Q: What is the target, and where does the antibody sit?

The target sequence is: MAALYHLVQQSLWEATKAAGAPYKPPTYDADGFTHLTQDPALLLGVANHFYAAIAGPFLVLEIDPARLPDKVVFEPAAPVGTTPAVHADAVLFPHLYGPIPAAAVVRELAVERGGDGAFLSIQGLPQARLLAG

The starting Fv, numbered sequentially along each chain, is: VH: QITLKESGPTLVKPTQTLTLTCTFSGFSLSTSGNLMSWIRQPPGKALEWLASINWLDRKNNNPSLKSRLTVTKDTSKNQVVLTMTNMDPVDTATYYCARATSEGPGFLTIAIWGQGTLVTVSS VL: DIQMTQSPSSLSTSVGDRVTITCRASQDVFDFLAWYQQKPGKAPKLLIYAASRLYSGVASRFSGSGSGTDFTFTISSLQPEDVATYFCQQDDGSPKTFGQGTKLEIK

Here is the predicted structure of the unmutated complex.
């Protein structure tokens, strides 16, 4: 099964791991699910659409879907909180109906940002794969 | 324009069950992005968060009151309902309905509050 | 539960003065902190979210700063209409918890 991906603030992810708890994104309680991405070519677009205004380092979590205890449903792109969806209904995204357990994360990929907050690259994912489309 | 209004009894006796209804307009719980909460404030004391509910009927209750609280919604009527059992004089407070939304994908904040309703618990 | 400790508990100052209120969390809440204004008999109004971001429609004399456990709320030049109780709220943990408030008066 193909890996799934999630953008996360590094400080929140590290705190969740230290607490031994599964990770809930900040808008999870309002959204009702965790937003994931299957196609790594979409990650920088998602990052810049939703998270460019949030300061500090981010990670991309690489997730083994076989280790997720909760259901993953591929659905049209949804708003994150009240921020509009990044794509029209033609693109399906994986929605995890639960938090992300640490045991499901197989890599933590560092993300490069510019001085203006733009998301520039993801370590461990080749540039050609990130621009595929 | 978003509005929230609490309704229900203003006086209950000890041991009775309180039921409060929040009727809202200007948004719907048929889609994601809104978290409805109940918060109370005893006279002269700090606010206390009680419970929340979202569009998927996912609920969170304050652990200190968990067995006493039920929150439900009626999406067709734009209502959220709080039920609190075994009322006691220490539960006397103003009860608020509130709406939390994202002010960006990284933050979920209680921004819109109802006017509140004072509930007095007395024999 | 995450304890939110505000200081001072009350403050009396003059119109035009700079007002500073602090809030300390018992554990790291990152920047998931909000500041509210509450006037007697009224619902709270959101002023600051994400520790430092001004909510829409809120006057620019209000500001917030800090992260982690230590937060500051500032009114740069106190106005008569700012007489109220101010409190912080952490939005990181469950349950969501509030400071006990700072009552602001004009002398």
């Amino acid at each position: 099964m193909a890996a799934l991906y999630h953008l996360v603030q590094q400080s929140l992810w590290e705190a969740t791991k230290a607490a031994g708890a599964p990770y809930k994104p900040p808008t999870y309680d309002a959204d009702g699910f965790t937003h994931l991405t299957q196609d790594p070519a979409l990650l920088l677009g998602v990052a810049n659409h939703f998270y460019a205004a949030i300061a500090g380092p981010f990670l991309v979590l690489e997730i083994d879907p076989a280790r997720l205890p909760d259901k993953v449903v591929f659905e049209p792109a949804a708003p994150v909180g009240t921020t509009p969806a990044v794509h029209a209904d033609a693109v399906l995204f994986p929605h995890l109906y639960g938090p992300i357990p640490a045991a499901a994360v197989v890599r933590e990929l560092a993300v490069e940002r510019g001085g203006d907050g733009a998301f520039l690259s993801i370590q461990g994912l080749p540039q050609a794969r990130l621009l595929a489309g | 324009q978003i509005t929230l209004k609490e309704s229900g009894p203003t006086l209950v006796k000890p041991t009775q069950t309180l039921t409060l209804t929040c009727t809202f307009s200007g948004f719907s719980l048929s889609t994601s992005g809104n978290l409805m909460s109940w918060i109370r404030q005893p006279p002269g004391k700090a606010l206390e968060w009680l419970a929340s509910i979202n569009w998927l009927d996912r609920k969170n209750n304050n652990p200190s009151l968990k067995s006493r609280l039920t929150v439900t919604k009626d999406t067709s009527k734009n209502q959220v309902v709080l039920t609190m059992t075994n009322m006691d004089p220490v539960d006397t407070a103003t009860y608020y309905c509130a709406r939390a939304t994202s002010e960006g994908p990284g933050f979920l904040t209680i921004a819109i509050w109802g006017q509140g309703t004072l509930v007095t618990v007395s024999s | 539960d995450i304890q939110m400790t505000q200081s001072p508990s009350s403050l009396s100052t003059s119109v035009g003065d700079r007002v500073t209120i602090t809030c300390r969390a018992s554990q790291d809440v990152f920047d998931f902190l909000a500041w509210y204004q509450q006037k007697p008999g009224k619902a709270p109004k959101l002023l600051i979210y994400a520790a430092s971001r001004l909510y829409s429609g809120v006057a620019s004399r209000f500001s917030g700063s800090g992260s982690g456990t230590d937060f500051t709320f500032t009114i740069s030049s106190l106005q008569p209409e700012d007489v109220a109780t101010y409190f912080c709220q952490q939005d990181d943990g469950s349950p969501k918890t509030f400071g006990q408030g700072t009552k602001l008066e004009i002398k």

A: It is a DUF952 domain-containing protein. The heavy chain covers target Tyr28 to Gly32 and the regions around Tyr51 and Gly81, while the light chain meets the helix bearing target Leu12. All structures and binding effects here are computed, not measured. Each trial is compared with the template, the best design so far.

Q: Trial 1 is heavy-chain L35D/N54I/S102H. Leu35 rests on target Asp29 and Ala30, Asn54 hydrogen-bonds to Asp29's backbone, and Ser102 meets Gly81 and Thr82. What is your verdict?

A: Unfavourable; predicted binding drops sharply, with no reliable pose. Placing a carboxylate beside target Asp29 while removing a hydrogen bond may be responsible.

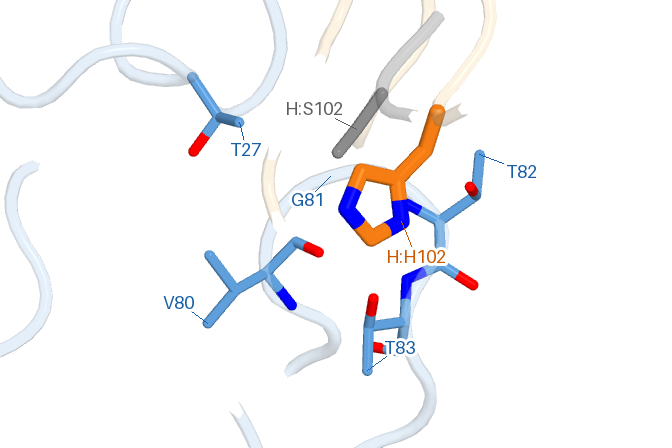
Heavy-chain S102H overlaid on the template's pose near target Gly81 and Thr82, with the old side chain gray, the new orange and target residues blue. The close-ups each come from a single predicted structure, whose polar contacts are dashed; some don't hold up in repeat predictions, and the text doesn't count them.

Q: Trial 2 is heavy-chain L35Y/L56F/S102P, revisiting two positions and changing Leu56, which touches target Gly32 and Tyr97. What should happen to binding?

A: It probably weakens greatly. No convincing complex emerges; the two aromatic rings may crowd spaces that fit leucine.

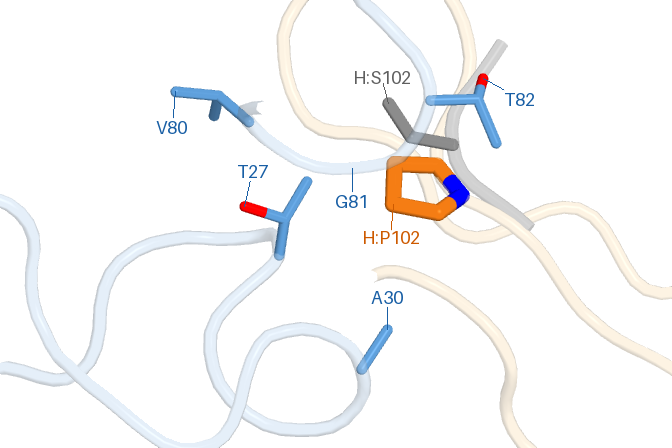
Heavy-chain S102P overlaid near target Thr27, Ala30 and Val80.

Q: Trial 3 combines heavy-chain L56I/G106R with light-chain F30L. Leu56 meets target Gly32 and Tyr97, Gly106 grazes Pro26 and Ile54, and Phe30 covers Ser11, Leu12 and Ala15. Does this damage binding?

A: It does; modelled binding suffers badly. Without a dependable pose, the contacts cannot say why.

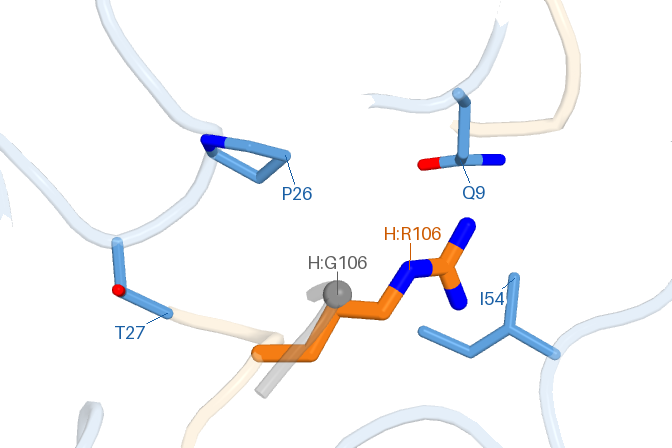
Heavy-chain G106R overlaid near target Gln9, Pro26 and Ile54.

Q: Trial 4 pairs heavy-chain F107Y with light-chain R53F. Phe107 lies against target Ile54, and Arg53 hydrogen-bonds to target Ala53's backbone. Is affinity better than the template's?

A: Yes, predicted affinity is better, and both substitutions carry forward. Tyr107 keeps the contact with target Ile54, while Phe53 only brushes target Ala53. These contacts do not explain the gain.

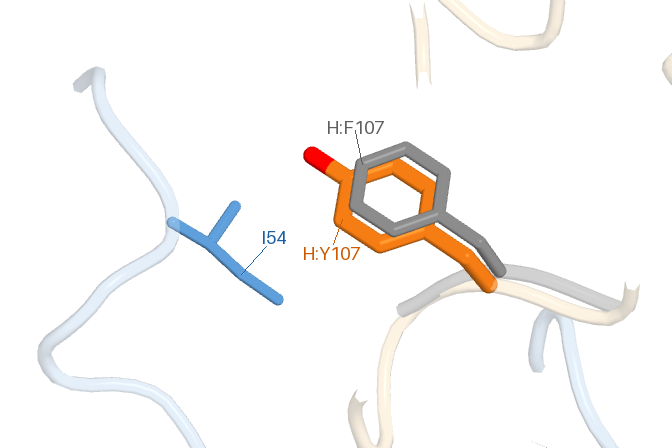
Heavy-chain F107Y beside target Ile54.

Q: Trial 5 is heavy-chain R58L/P105F. Arg58 hydrogen-bonds to target Tyr28, and Pro105 nestles among target Phe50, Tyr51, Val80 and Thr83. Does it hurt binding?

A: Yes, computed binding suffers severely, leaving the pose uncertain. Leucine cannot make arginine's hydrogen bond, and phenylalanine may fit proline's niche poorly.

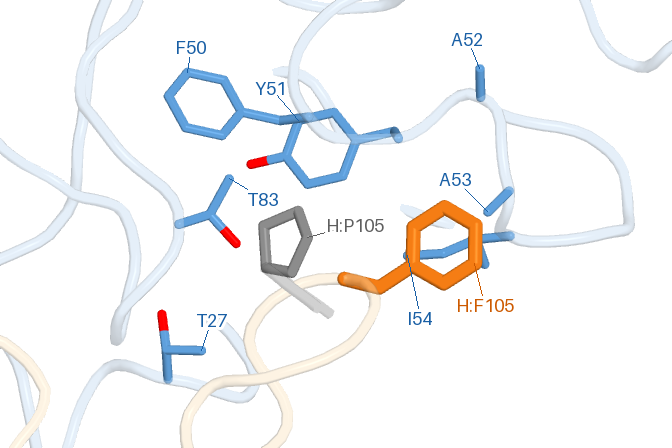
Heavy-chain P105F overlaid near target Phe50, Tyr51 and Thr83.

Q: Trial 6 is heavy-chain G33T/P105H/Y107M. Gly33 shares a backbone hydrogen bond with target Ala30, Pro105 occupies that niche, and Tyr107 touches target Ile54. Your verdict?

A: Unfavourable; predicted binding falls steeply, with no trustworthy pose. Replacing glycine and proline could reshape both loops.

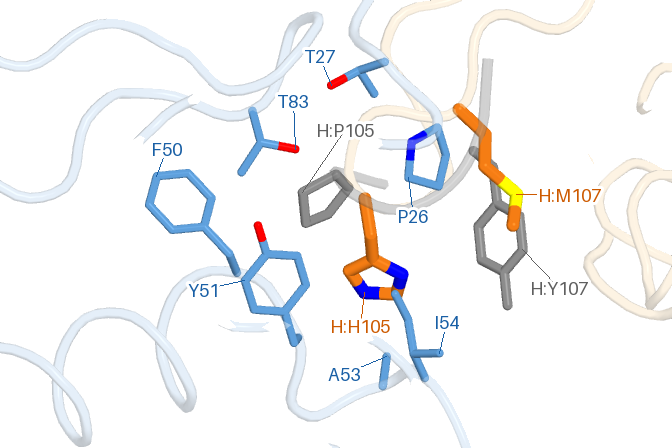
Heavy-chain P105H/Y107M overlaid near target Phe50, Tyr51 and Ile54.

Q: Trial 7 is heavy-chain G106L alone, where glycine skims target Pro26 and Ile54. What would you expect it to do to binding?

A: Probably strengthen it, and it joins the template. Leu106 settles against target Gln9, Tyr51, Ile54 and Phe58, apparently filling a largely hydrophobic pocket that glycine leaves empty. The charged arginine in trial 3 would plausibly suit that pocket less.

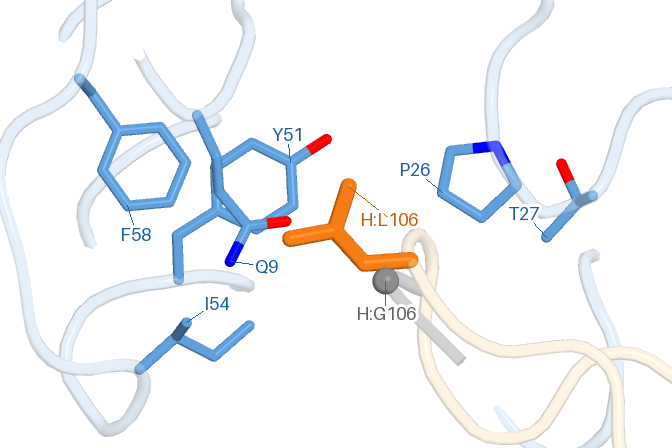
Heavy-chain G106L among target Gln9, Tyr51, Ile54 and Phe58.

Q: Trial 8 is heavy-chain N60L/S102D. Asn60 grazes target Asp29; Ser102 now touches target Thr27 and shares a backbone hydrogen bond with Thr82. Is binding damaged?

A: It is; predicted binding suffers greatly, and the pose is unresolved. Nearby target Asp31 might repel the new aspartate.

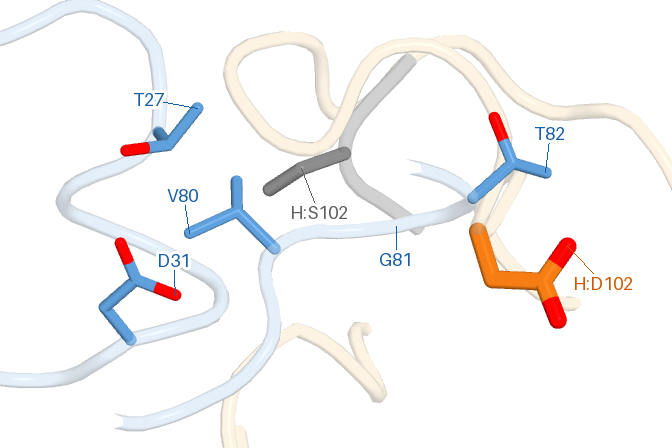
Heavy-chain S102D overlaid near target Thr27, Asp31 and Thr82.

Q: Trial 9 pairs heavy-chain G33R with light-chain D31R. The glycine bonds to target Ala30's backbone, and the aspartate just reaches target Gln9. Does affinity improve?

A: No, modelled affinity is far poorer, with no credible pose. The close backbone approach at heavy-chain position 33 may leave little room for a side chain.

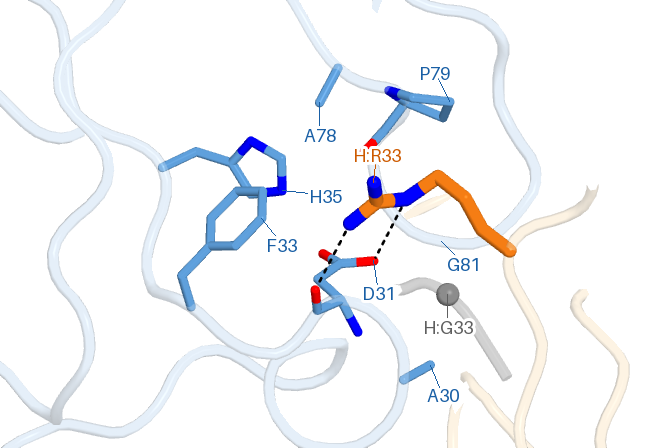
Heavy-chain G33R near target Ala30, Asp31 and Phe33.

Q: Trial 10 combines heavy-chain T101V with light-chain F30H/F32L. Thr101 now lacks a consistent contact, Phe30 covers target Ser11, Leu12 and Ala15, and Phe32 meets Leu12 and Pro26. Does it hurt?

A: No, it is predicted to help, and all three stay. Val101 still has no steady partner, His30 retains target Ser11 and Leu12, and Leu32 retains Pro26. Heavy-chain Pro105 gains a backbone hydrogen bond to target Thr27, so its loop may settle better, though no single substitution can take credit.

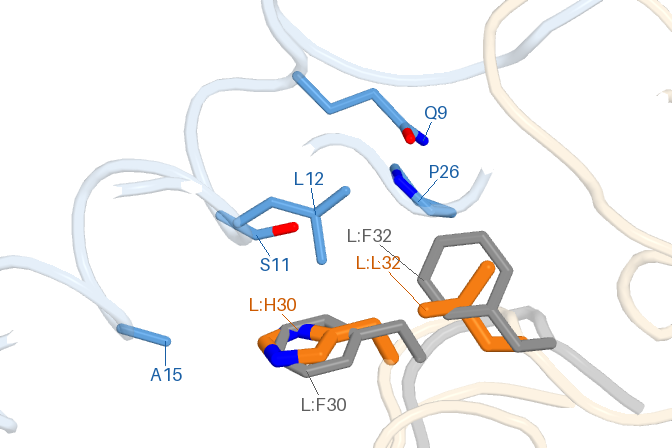
Light-chain F30H/F32L near target Ser11, Leu12 and Pro26.

Q: Trial 11 is heavy-chain S32R/G33W/R58I. Ser32 touches target Asp31, Gly33 bonds to Ala30, and Arg58 bonds to Tyr28 and Gly32. What is the verdict?

A: Unfavourable; computed binding plunges, and no clear pose remains. Crowding by tryptophan and the loss of Arg58's hydrogen bonds are both plausible causes.

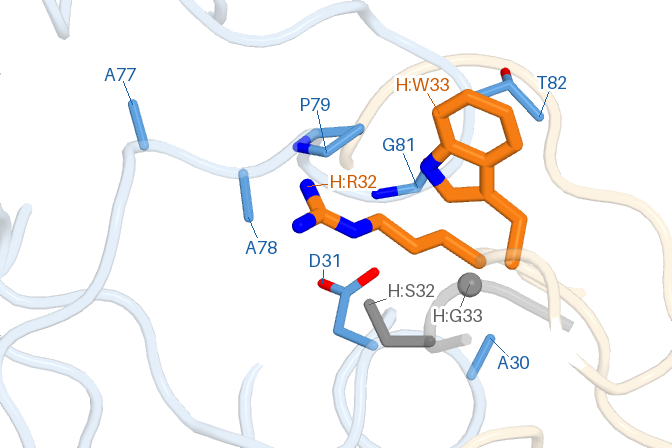
Heavy-chain S32R/G33W near target Ala30, Asp31 and Pro79.

Q: Trial 12 joins heavy-chain S102P/G104I with light-chain D92Y. Ser102 rests on target Thr27 and Val80, Gly104 skims those and Thr83, and Asp92 grazes target Leu12. What should this do to binding?

A: Probably strengthen it; all three enter the template. Pro102 contacts target Thr27, Ala30 and Val80 and shares a backbone hydrogen bond with Gly81. Ile104 reaches target Ile54, and Tyr92 lies on target Leu12. Added packing seems to outweigh losing Pro105's hydrogen bond. S102P also appears in trial 2, so that loss may reflect its companions or the earlier template.

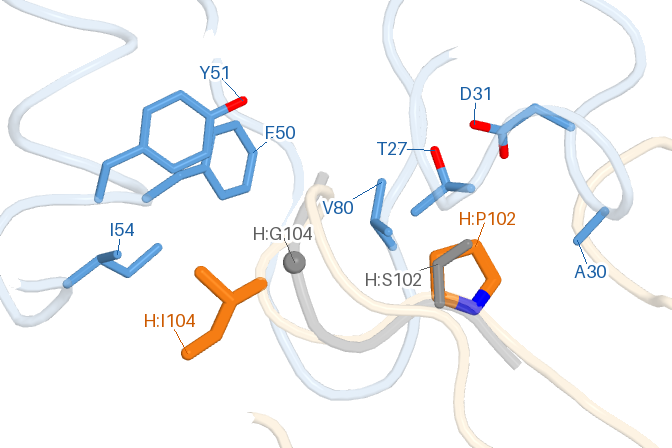
Heavy-chain S102P/G104I near target Thr27, Ala30, Ile54 and Val80.

Q: Trial 13 combines heavy-chain W55F/N60R with light-chain H30L. Trp55 hydrogen-bonds to target Asp31's backbone and touches Phe33, Asn60 grazes target Asp29, and His30 bonds to target Ser11 and touches Leu12. Does this harm binding?

A: It does; predicted binding suffers heavily, with no settled pose. Phenylalanine and leucine cannot supply those side-chain hydrogen bonds, which may contribute.

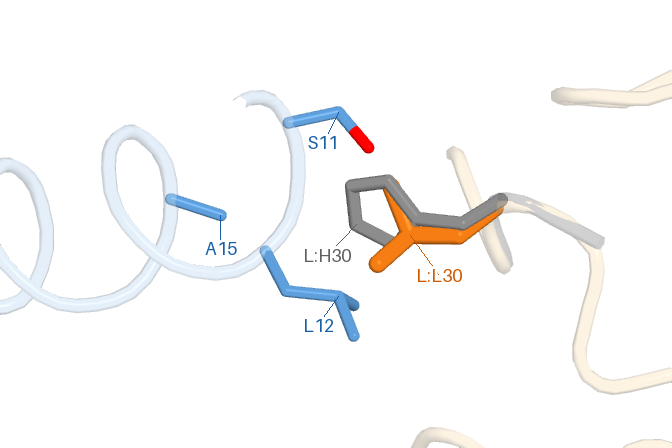
Light-chain H30L overlaid near target Ser11, Leu12 and Ala15.

Q: Trial 14 is heavy-chain S32K/A100Y with light-chain H30W. Ser32 meets target Asp31, Ala100 brushes target Ala30, and His30 engages target Ser11 and Leu12. Is affinity better?

A: No, expected affinity is much poorer, and the pose is unreliable. All three side chains grow, so crowding is possible.

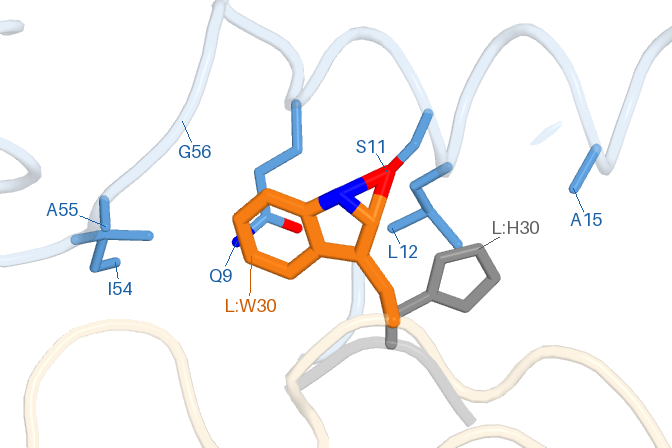
Light-chain H30W near target Gln9, Ser11 and Leu12.

Q: Trial 15 is heavy-chain G33F/P105A. Gly33 still bonds to target Ala30, and Pro105 touches target Phe50 and Val80. Does it hurt binding?

A: Yes, severely in the prediction, which gives no firm pose. Phenylalanine may obstruct the backbone contact, while alanine may loosen the other loop.

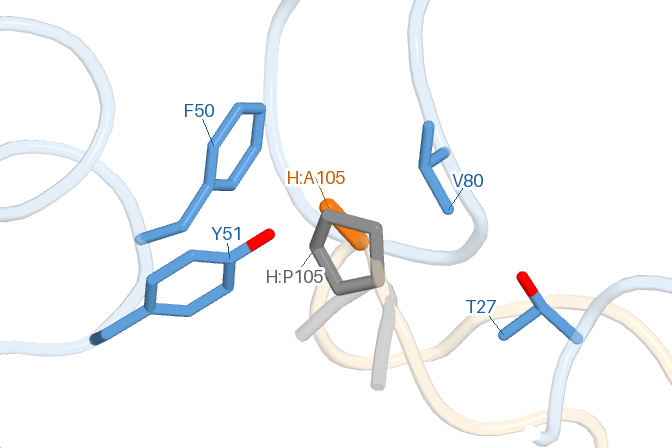
Heavy-chain P105A overlaid near target Phe50, Tyr51 and Val80.

Q: Trial 16 is light-chain Y92F alone, where tyrosine lies on target Leu12. Your verdict?

A: Unfavourable; predicted binding drops sharply. Phe92 touches target Leu12 and Ala15, and heavy-chain Leu108 gains target Thr27. However, heavy-chain Trp55, Pro102 and Tyr107 lose target Phe33, Ala30 and Ile54, respectively. Removing the hydroxyl may shift the whole antibody, although the contacts do not show why.

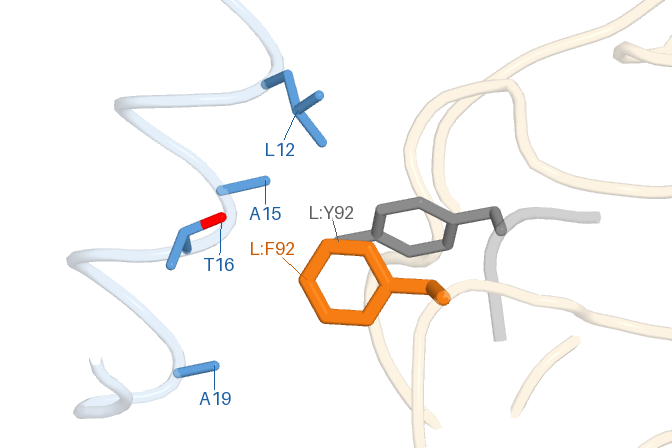
Light-chain Y92F near target Leu12 and Ala15.

Q: Which design is best overall?

A: The one from trial 12, predicted to bind far better than the start. It carries heavy-chain T101V/S102P/G104I/G106L/F107Y and light-chain F30H/F32L/R53F/D92Y.

Its sequence is: VH: QITLKESGPTLVKPTQTLTLTCTFSGFSLSTSGNLMSWIRQPPGKALEWLASINWLDRKNNNPSLKSRLTVTKDTSKNQVVLTMTNMDPVDTATYYCARAVPEIPLYLTIAIWGQGTLVTVSS VL: DIQMTQSPSSLSTSVGDRVTITCRASQDVHDLLAWYQQKPGKAPKLLIYAASFLYSGVASRFSGSGSGTDFTFTISSLQPEDVATYFCQQDYGSPKTFGQGTKLEIK

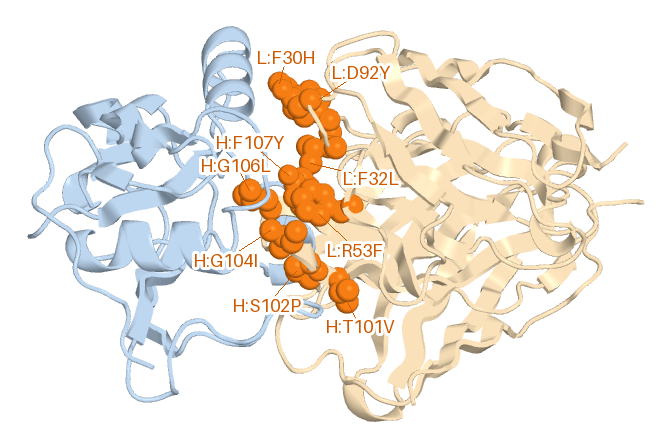
The final complex, with the target pale blue, the binder pale orange and side chains differing from the start as orange spheres.

Q: What does this target want from a binder?

A: The predictions favour a largely hydrophobic heavy-chain CDR3: Leu106 in the pocket by target Tyr51 and Phe58, Ile104 and Tyr107 against target Ile54, and Pro102 and Pro105 against target Val80. Heavy-chain Gly33, Asn54, Trp55 and Arg58 supply hydrogen bonds along target Tyr28 to Asp31, flanked by heavy-chain Leu35 and Leu56. Light-chain His30 offers target Ser11 a polar partner, and Tyr92 covers target Leu12. Only Leu106 and Tyr92 are supported by single substitutions.

The predictions disfavour removing that tyrosine's hydroxyl. They also caution against enlarging heavy-chain Gly33, replacing heavy-chain Pro105 or Arg58, and adding acids near target Asp29 and Asp31, although those warnings come from combined substitutions.